# Reading an antibody interface on Kyrpidia Fic

The surface this antibody Fv covers on its target, the Kyrpidia protein Fic (filamentation induced by cAMP), consists of helices and adjoining loops, mixing hydrophobic and positively charged side chains.

Target sequence: MKQAELDEWAKELAPELGESPARTRELVQAVYDGLARYNALESFPAETIRTTIRCHLKAFWPRFRTASGPGGRSISR

Starting design: VH: QVQLQESGPGLVKPSQTLSLSCTVSGGSISSSGNIWSWIRQYPGKGLEWIGYILESGAALYNPSLKSRITISQHTSENQFSLKLNSVTVADTAVYYCARQSGDYSSGGALDIWGQGTMVTVSS VL: QSVLTQPPSASGSPGQSVTISCTGTSSDIGRYDDISWYQHHPGKAPKLIISENSKRASGVPDRFSGSKSGNTASLTVSGLQAEDEAEYYCSSYLFLGAEVFGGGTKLTVL

Predicted complex (target, then binder):
Amino acid sequence: MKQAELDEWAKELAPELGESPARTRELVQAVYDGLARYNALESFPAETIRTTIRCHLKAFWPRFRTASGPGGRSISR
Amino acid sequence: QVQLQESGPGLVKPSQTLSLSCTVSGGSISSSGNIWSWIRQYPGKGLEWIGYILESGAALYNPSLKSRITISQHTSENQFSLKLNSVTVADTAVYYCARQSGDYSSGGALDIWGQGTMVTVSS
Amino acid sequence: QSVLTQPPSASGSPGQSVTISCTGTSSDIGRYDDISWYQHHPGKAPKLIISENSKRASGVPDRFSGSKSGNTASLTVSGLQAEDEAEYYCSSYLFLGAEVFGGGTKLTVL
Repeated sequence: MKQAELDEWAKELAPELGESPARTRELVQAVYDGLARYNALESFPAETIRTTIRCHLKAFWPRFRTASGPGGRSISR
Repeated sequence: QVQLQESGPGLVKPSQTLSLSCTVSGGSISSSGNIWSWIRQYPGKGLEWIGYILESGAALYNPSLKSRITISQHTSENQFSLKLNSVTVADTAVYYCARQSGDYSSGGALDIWGQGTMVTVSS
Repeated sequence: QSVLTQPPSASGSPGQSVTISCTGTSSDIGRYDDISWYQHHPGKAPKLIISENSKRASGVPDRFSGSKSGNTASLTVSGLQAEDEAEYYCSSYLFLGAEVFGGGTKLTVL
């Protein structure tokens, strides 16, 4: 997915997470970059990429709420 | 009480594909928040995380193995599977499936494990 | 190679306490903030003992305790019993829930 597509989608996703659009965009980018490291994301349809990112954010949401930045290395409570 | 059970062949020839299934009982593979993982234990080494699959069908793989791995869900059978292509003797291990709790309070720990299945790669 | 380092073995007599260390690096993308501990008896399924550095899993006796200071996590088994003889693994998340395991410690009860 292109950066502009992630920008627009983060605005739609933000209410679902109860977060600001700006924070949601940071989280989306962090998950996207992490997934690209482990998967060949550019070979998947945009809907599959969005669904995957949403599932990861929801599965690990408490950790992402406390993350200090991309990579989420300080996400524990 | 969710329980996990691995199944598959115990012996695989080099260059073949290793195929394993994990059957979930006492719960649903589609349950929100849970993460369904594969781990292996080498003879004389420790545990190695292979990858996992989410309820969406999205999978994440160990980078050292990702070119050879496919993890799939089979919702109608309440199973998830592992395929590892082009095996060598180095892939000889006990293979475990496990649930990684999406429960925030568990910190993502692997709270439920299968009994494991020994897979030997040998000519 | 494991990024979480454990001693390969530990031992103690019945009734004693044994502590197993798990040391990582502070600079890794998968730097551990939450450590889990697993007990593994050969031929059985591994069992979660500790999560989130110090939280005992359901049904785990309080003689198992966990702590973390700096880059080192510790599992302490007090009142050592014969059934505690097993392999013990620490584990942490990498980003997105990818797991990393320590090399394991074989605990022998003398």

Every structure and outcome here is a model's prediction, not a laboratory measurement. Binder residues are marked VH or VL, unmarked residues are the target's, and numbering is sequential along each chain. The starting design, which has no reliable pose, is the first running best.

## VH Y52F

Problem: Is predicted binding better after VH Y52F, or not?

Solution: It's worse. The change removes a hydroxyl from CDR-H2, but neither design docks convincingly, so contacts cannot explain the decline.

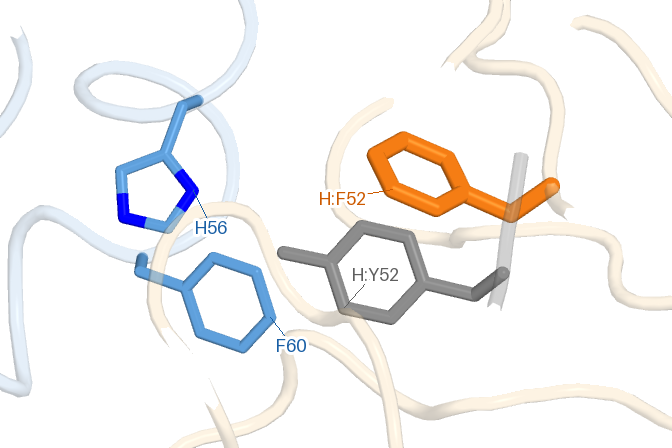
VH Y52F near H56 and F60, with the old side chain gray, the new one orange and target residues blue. The close-ups each come from a single predicted structure, whose polar contacts are dashed; a bond that most other predictions lack is treated as absent in the text.

## VH I35V

Problem: What is the predicted binding consequence of VH I35V?

Solution: Improvement. A credible pose emerges, with VH V35 in CDR-H1 resting against F60. Valine, one carbon smaller, probably fits better beside that ring. The change is carried forward.

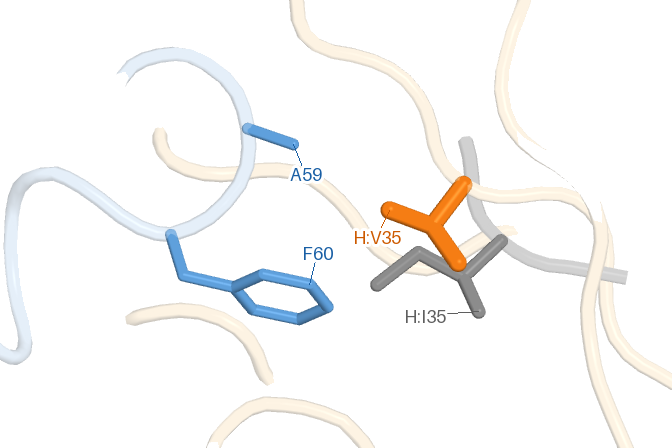
VH I35V beside A59 and F60.

## VH E55Y

Problem: Does VH E55Y favour predicted binding or disfavour it?

Solution: It disfavours it. The CDR-H2 glutamate grazes C55, while tyrosine only brushes K58 and A59. The pose shifts, and CDR-H3 loses contacts with F60, R63 and R65, apparently for little return.

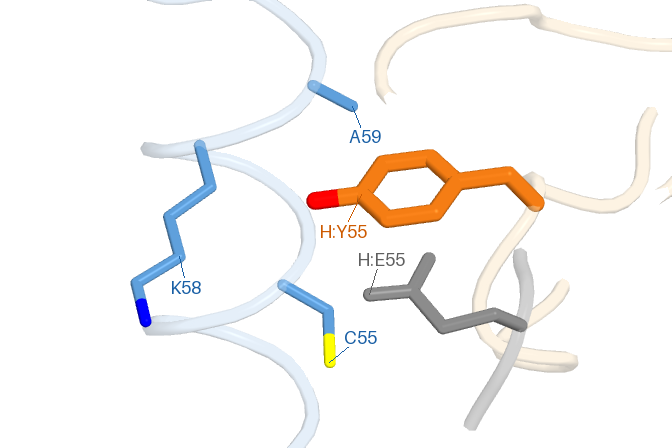
VH E55Y with C55, K58 and A59.

## VH S56P

Problem: If I introduce VH S56P, does predicted binding go down?

Solution: Yes, it drops sharply. Serine lies against C55; with proline, no dependable pose remains. Proline restricts the backbone and may distort CDR-H2.

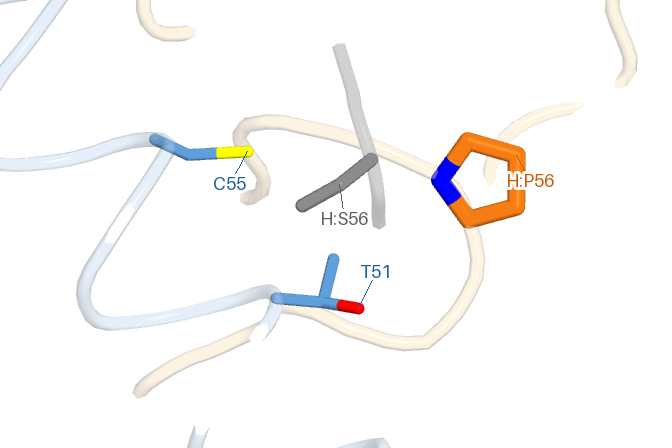
VH S56P near T51 and C55.

## VH G102N

Problem: True or false: VH G102N is predicted to outperform the running best.

Solution: True. Glycine in CDR-H3 only skims A59 and P62. Asparagine packs against both and hydrogen-bonds to the K58 backbone, plausibly anchoring the loop. The running best now carries VH I35V + G102N.

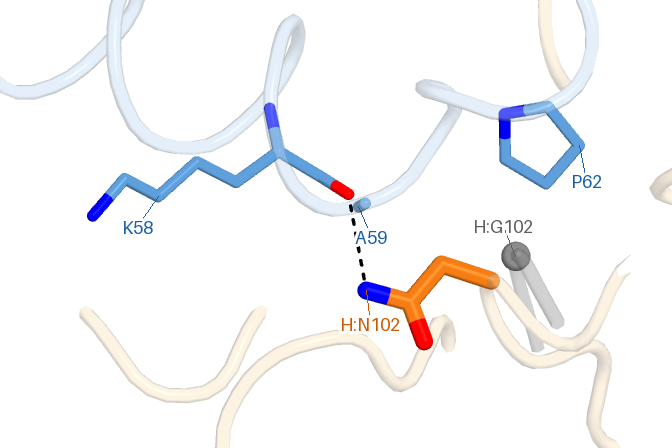
VH G102N with K58, A59 and P62.

## VH V35I

Problem: Is predicted binding better after VH V35I, or not?

Solution: It's far worse. Isoleucine still meets F60, but the pose moves. CDR-L3 gains contacts with A30, V31 and L35, while VH N102 loses K58 and P62. One extra carbon seems enough to unseat the binder.

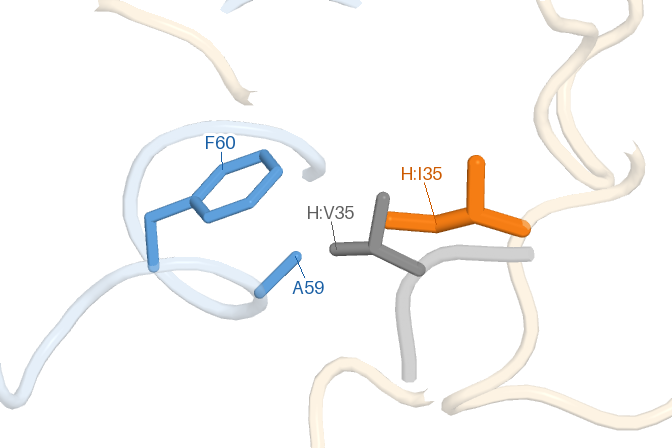
VH V35I beside A59 and F60.

## VH Y104W

Problem: What does VH Y104W do to predicted binding?

Solution: Decline, and a large one. The CDR-H3 tyrosine packs against P62 and R65 and hydrogen-bonds to R65; tryptophan keeps only P62. The binder repositions, breaking the bond from VH N102 to K58 and the salt bridge from VL D34 to R73. The larger ring may not fit.

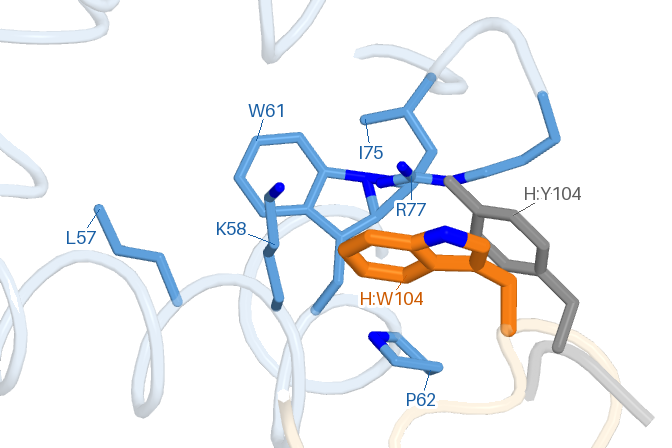
VH Y104W near W61, P62 and R77, with the old binder laid onto the new pose.

## VH E55Y with VH N102 present

Problem: On this background, does VH E55Y favour predicted binding or disfavour it?

Solution: It favours it. Where glutamate hardly reaches C55, tyrosine now packs against C55 and A59. VH Y104 trades R65 for W61 and VL E99 pairs with R63, although VH Q100 leaves F60 and VL D34 leaves R73. Only VH N102 distinguishes this design from the earlier VH E55Y design, so it may steady a pose that suits the ring. The running best becomes VH I35V + E55Y + G102N.

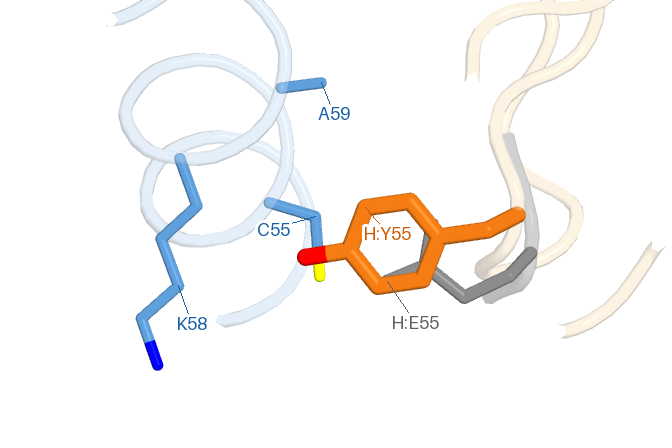
VH E55Y with C55, K58 and A59.

## VH Y104S

Problem: If I introduce VH Y104S, does predicted binding go down?

Solution: No, it holds roughly steady. Tyrosine hydrogen-bonds to W61 and packs against W61 and P62, whereas serine merely grazes P62. Those contacts appear dispensable, and the position seems to tolerate shrinking better than enlarging. The running best keeps tyrosine.

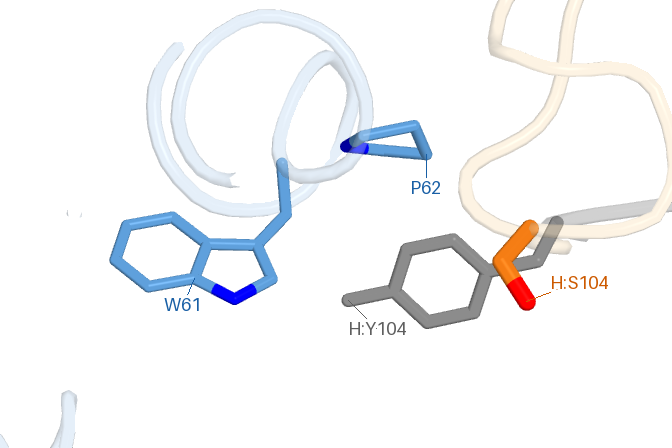
VH Y104S beside W61 and P62.

## VH N102W

Problem: True or false: VH N102W is predicted to outperform the running best.

Solution: False, it would underperform badly. The asparagine that links to K58, A59 and P62 is gone, and no trustworthy pose survives. Tryptophan is probably too bulky to approach the backbone in the same way.

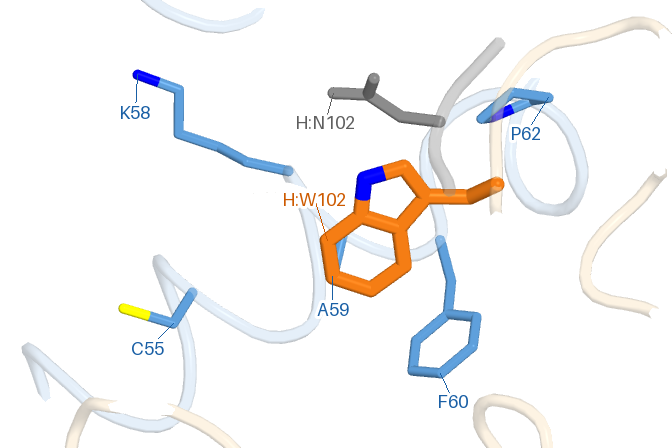
VH N102W with target residues including K58, A59 and P62.

## VH S56R

Problem: Is predicted binding better after VH S56R, or not?

Solution: It's much worse. Arginine keeps serine's contact with C55 but brings positive charge close to R54. The pose shifts, VH Y55 and VH N102 both leave A59, and the K58 bond breaks. Repulsion is a likely contributor.

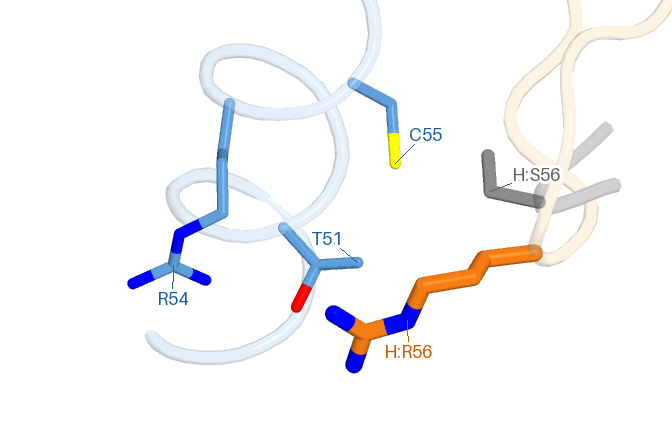
VH S56R with T51, R54 and C55.

## VH A109V

Problem: What verdict describes the predicted effect of VH A109V on binding?

Solution: Decline, a steep one. Alanine lightly touches R63, while valine makes no lasting contact. VH N102 loses its K58 bond and VH Y104 loses W61, suggesting that the branched side chain disturbs CDR-H3.

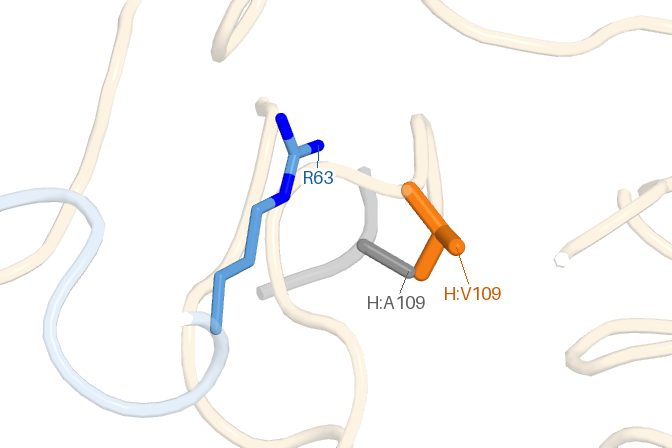
VH A109V near R63.

## VL F95Y

Problem: Does VL F95Y favour predicted binding or disfavour it?

Solution: It disfavours it. This CDR-L3 phenylalanine sits against V31, G34, L35 and Y38. Tyrosine hydrogen-bonds to R37 but gives up V31 and L35, and VL L96 loses F60 and F64. New bonds from VH K66 to the target backbone apparently cannot replace that hydrophobic packing.

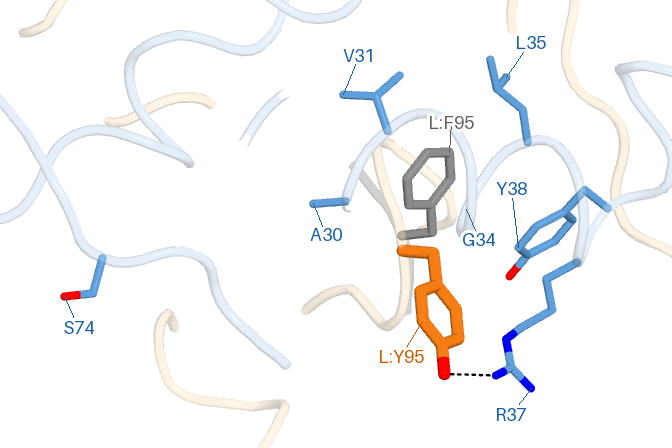
VL F95Y with target residues including V31, G34, L35, R37 and Y38.

## VH S101G

Problem: If I introduce VH S101G, does predicted binding go down?

Solution: Yes, it drops. Serine only brushes A59 and P62, and glycine makes no consistent contact. Yet the neighbouring CDR-H3 links to K58 and W61 disappear, so serine may help hold the loop's shape.

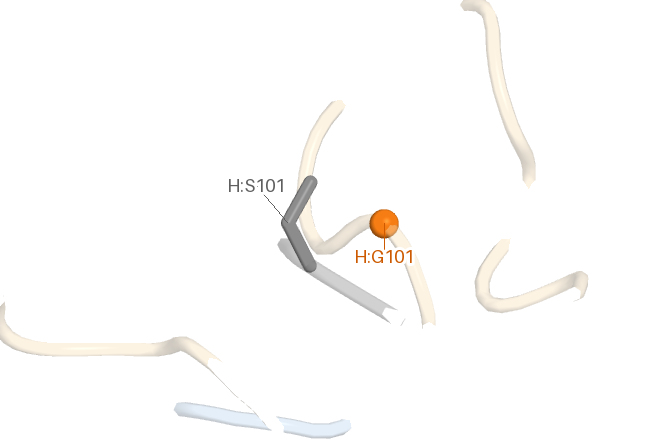
VH S101G, with no target residue close enough to draw.

## VL L94I

Problem: True or false: VL L94I is predicted to outperform the running best.

Solution: False, the two would roughly tie. Both CDR-L3 side chains just reach Y38, as expected of similar residues at the interface's margin. VH K66 gains hydrogen bonds to the Y38 and N39 backbone without evident benefit. Leucine stays.

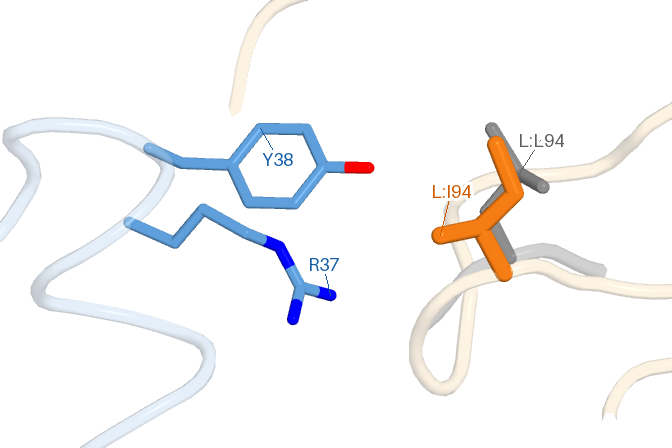
VL L94I near R37 and Y38.

## VL D33Y

Problem: Is predicted binding better after VL D33Y, or not?

Solution: It's far worse. The CDR-L1 aspartate forms salt bridges with R73 and R77, while tyrosine finds no stable partner. CDR-L3 also loses contacts with L35, Y38 and F64. This arginine-rich loop appears to need an opposing charge.

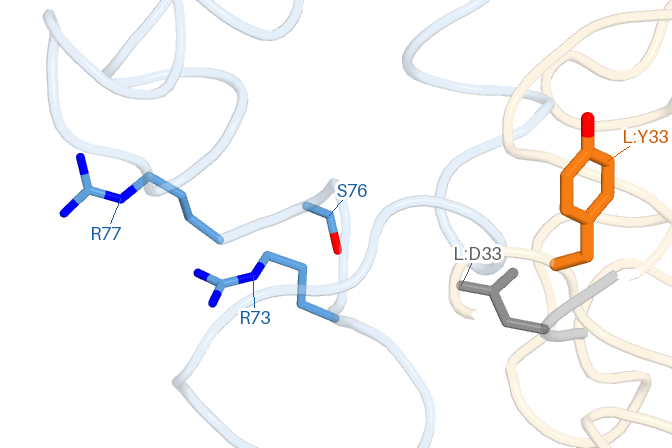
VL D33Y with R73, S76 and R77.

## VH S101R

Problem: What is the predicted binding consequence of VH S101R?

Solution: Decline, by a wide margin. Arginine loses serine's light touch on A59 and P62 and gains no steady partner. VH N102 switches its hydrogen bond from the K58 backbone to that of A59, and VH Y104 leaves W61. As with glycine, replacing serine seems to rearrange the loop.

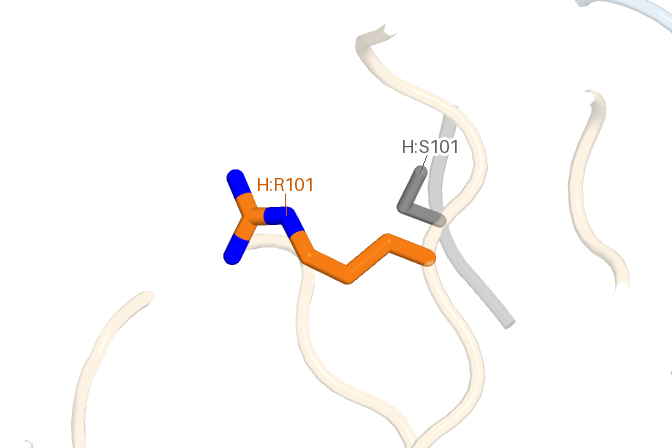
VH S101R, with no target residue near enough to show.

## The resulting design

The overall best is VH I35V + E55Y + G102N. It has a confidently modelled interface and is predicted to bind far better than the start.

Final design: VH: QVQLQESGPGLVKPSQTLSLSCTVSGGSISSSGNVWSWIRQYPGKGLEWIGYILYSGAALYNPSLKSRITISQHTSENQFSLKLNSVTVADTAVYYCARQSNDYSSGGALDIWGQGTMVTVSS VL: QSVLTQPPSASGSPGQSVTISCTGTSSDIGRYDDISWYQHHPGKAPKLIISENSKRASGVPDRFSGSKSGNTASLTVSGLQAEDEAEYYCSSYLFLGAEVFGGGTKLTVL

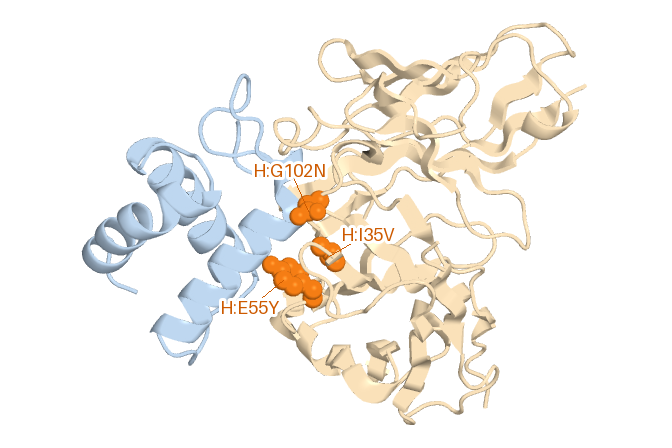
The whole final complex, with the target pale blue, the binder pale orange and side chains that differ from the start as orange spheres.

## What this target wants

Along the target's C55 to P62 stretch, the predictions favour a close fit: valine at VH 35 against F60, asparagine at VH 102 reaching the K58 backbone and, with that asparagine present, tyrosine at VH 55 over C55 and A59. VH Y52 adds a hydrogen bond to H56.

On the light chain, they favour phenylalanine at VL 95 against V31, L35 and Y38, and aspartate at VL 33 facing R73 and R77. Leucine at VL 96 covers F60 and F64, and glutamates at VL 52 and VL 99 pair with R65 and R63, though these three are never varied.

Serines at VH 56 and VH 101 and alanine at VH 109 are best retained, while VH 104 tolerates serine and VL 94 isoleucine. The predictions argue against extra bulk at VH 35 or VH 109, tryptophan at VH 102 or VH 104, proline or arginine at VH 56, and trading hydrophobic packing at VL 95 for a hydrogen bond.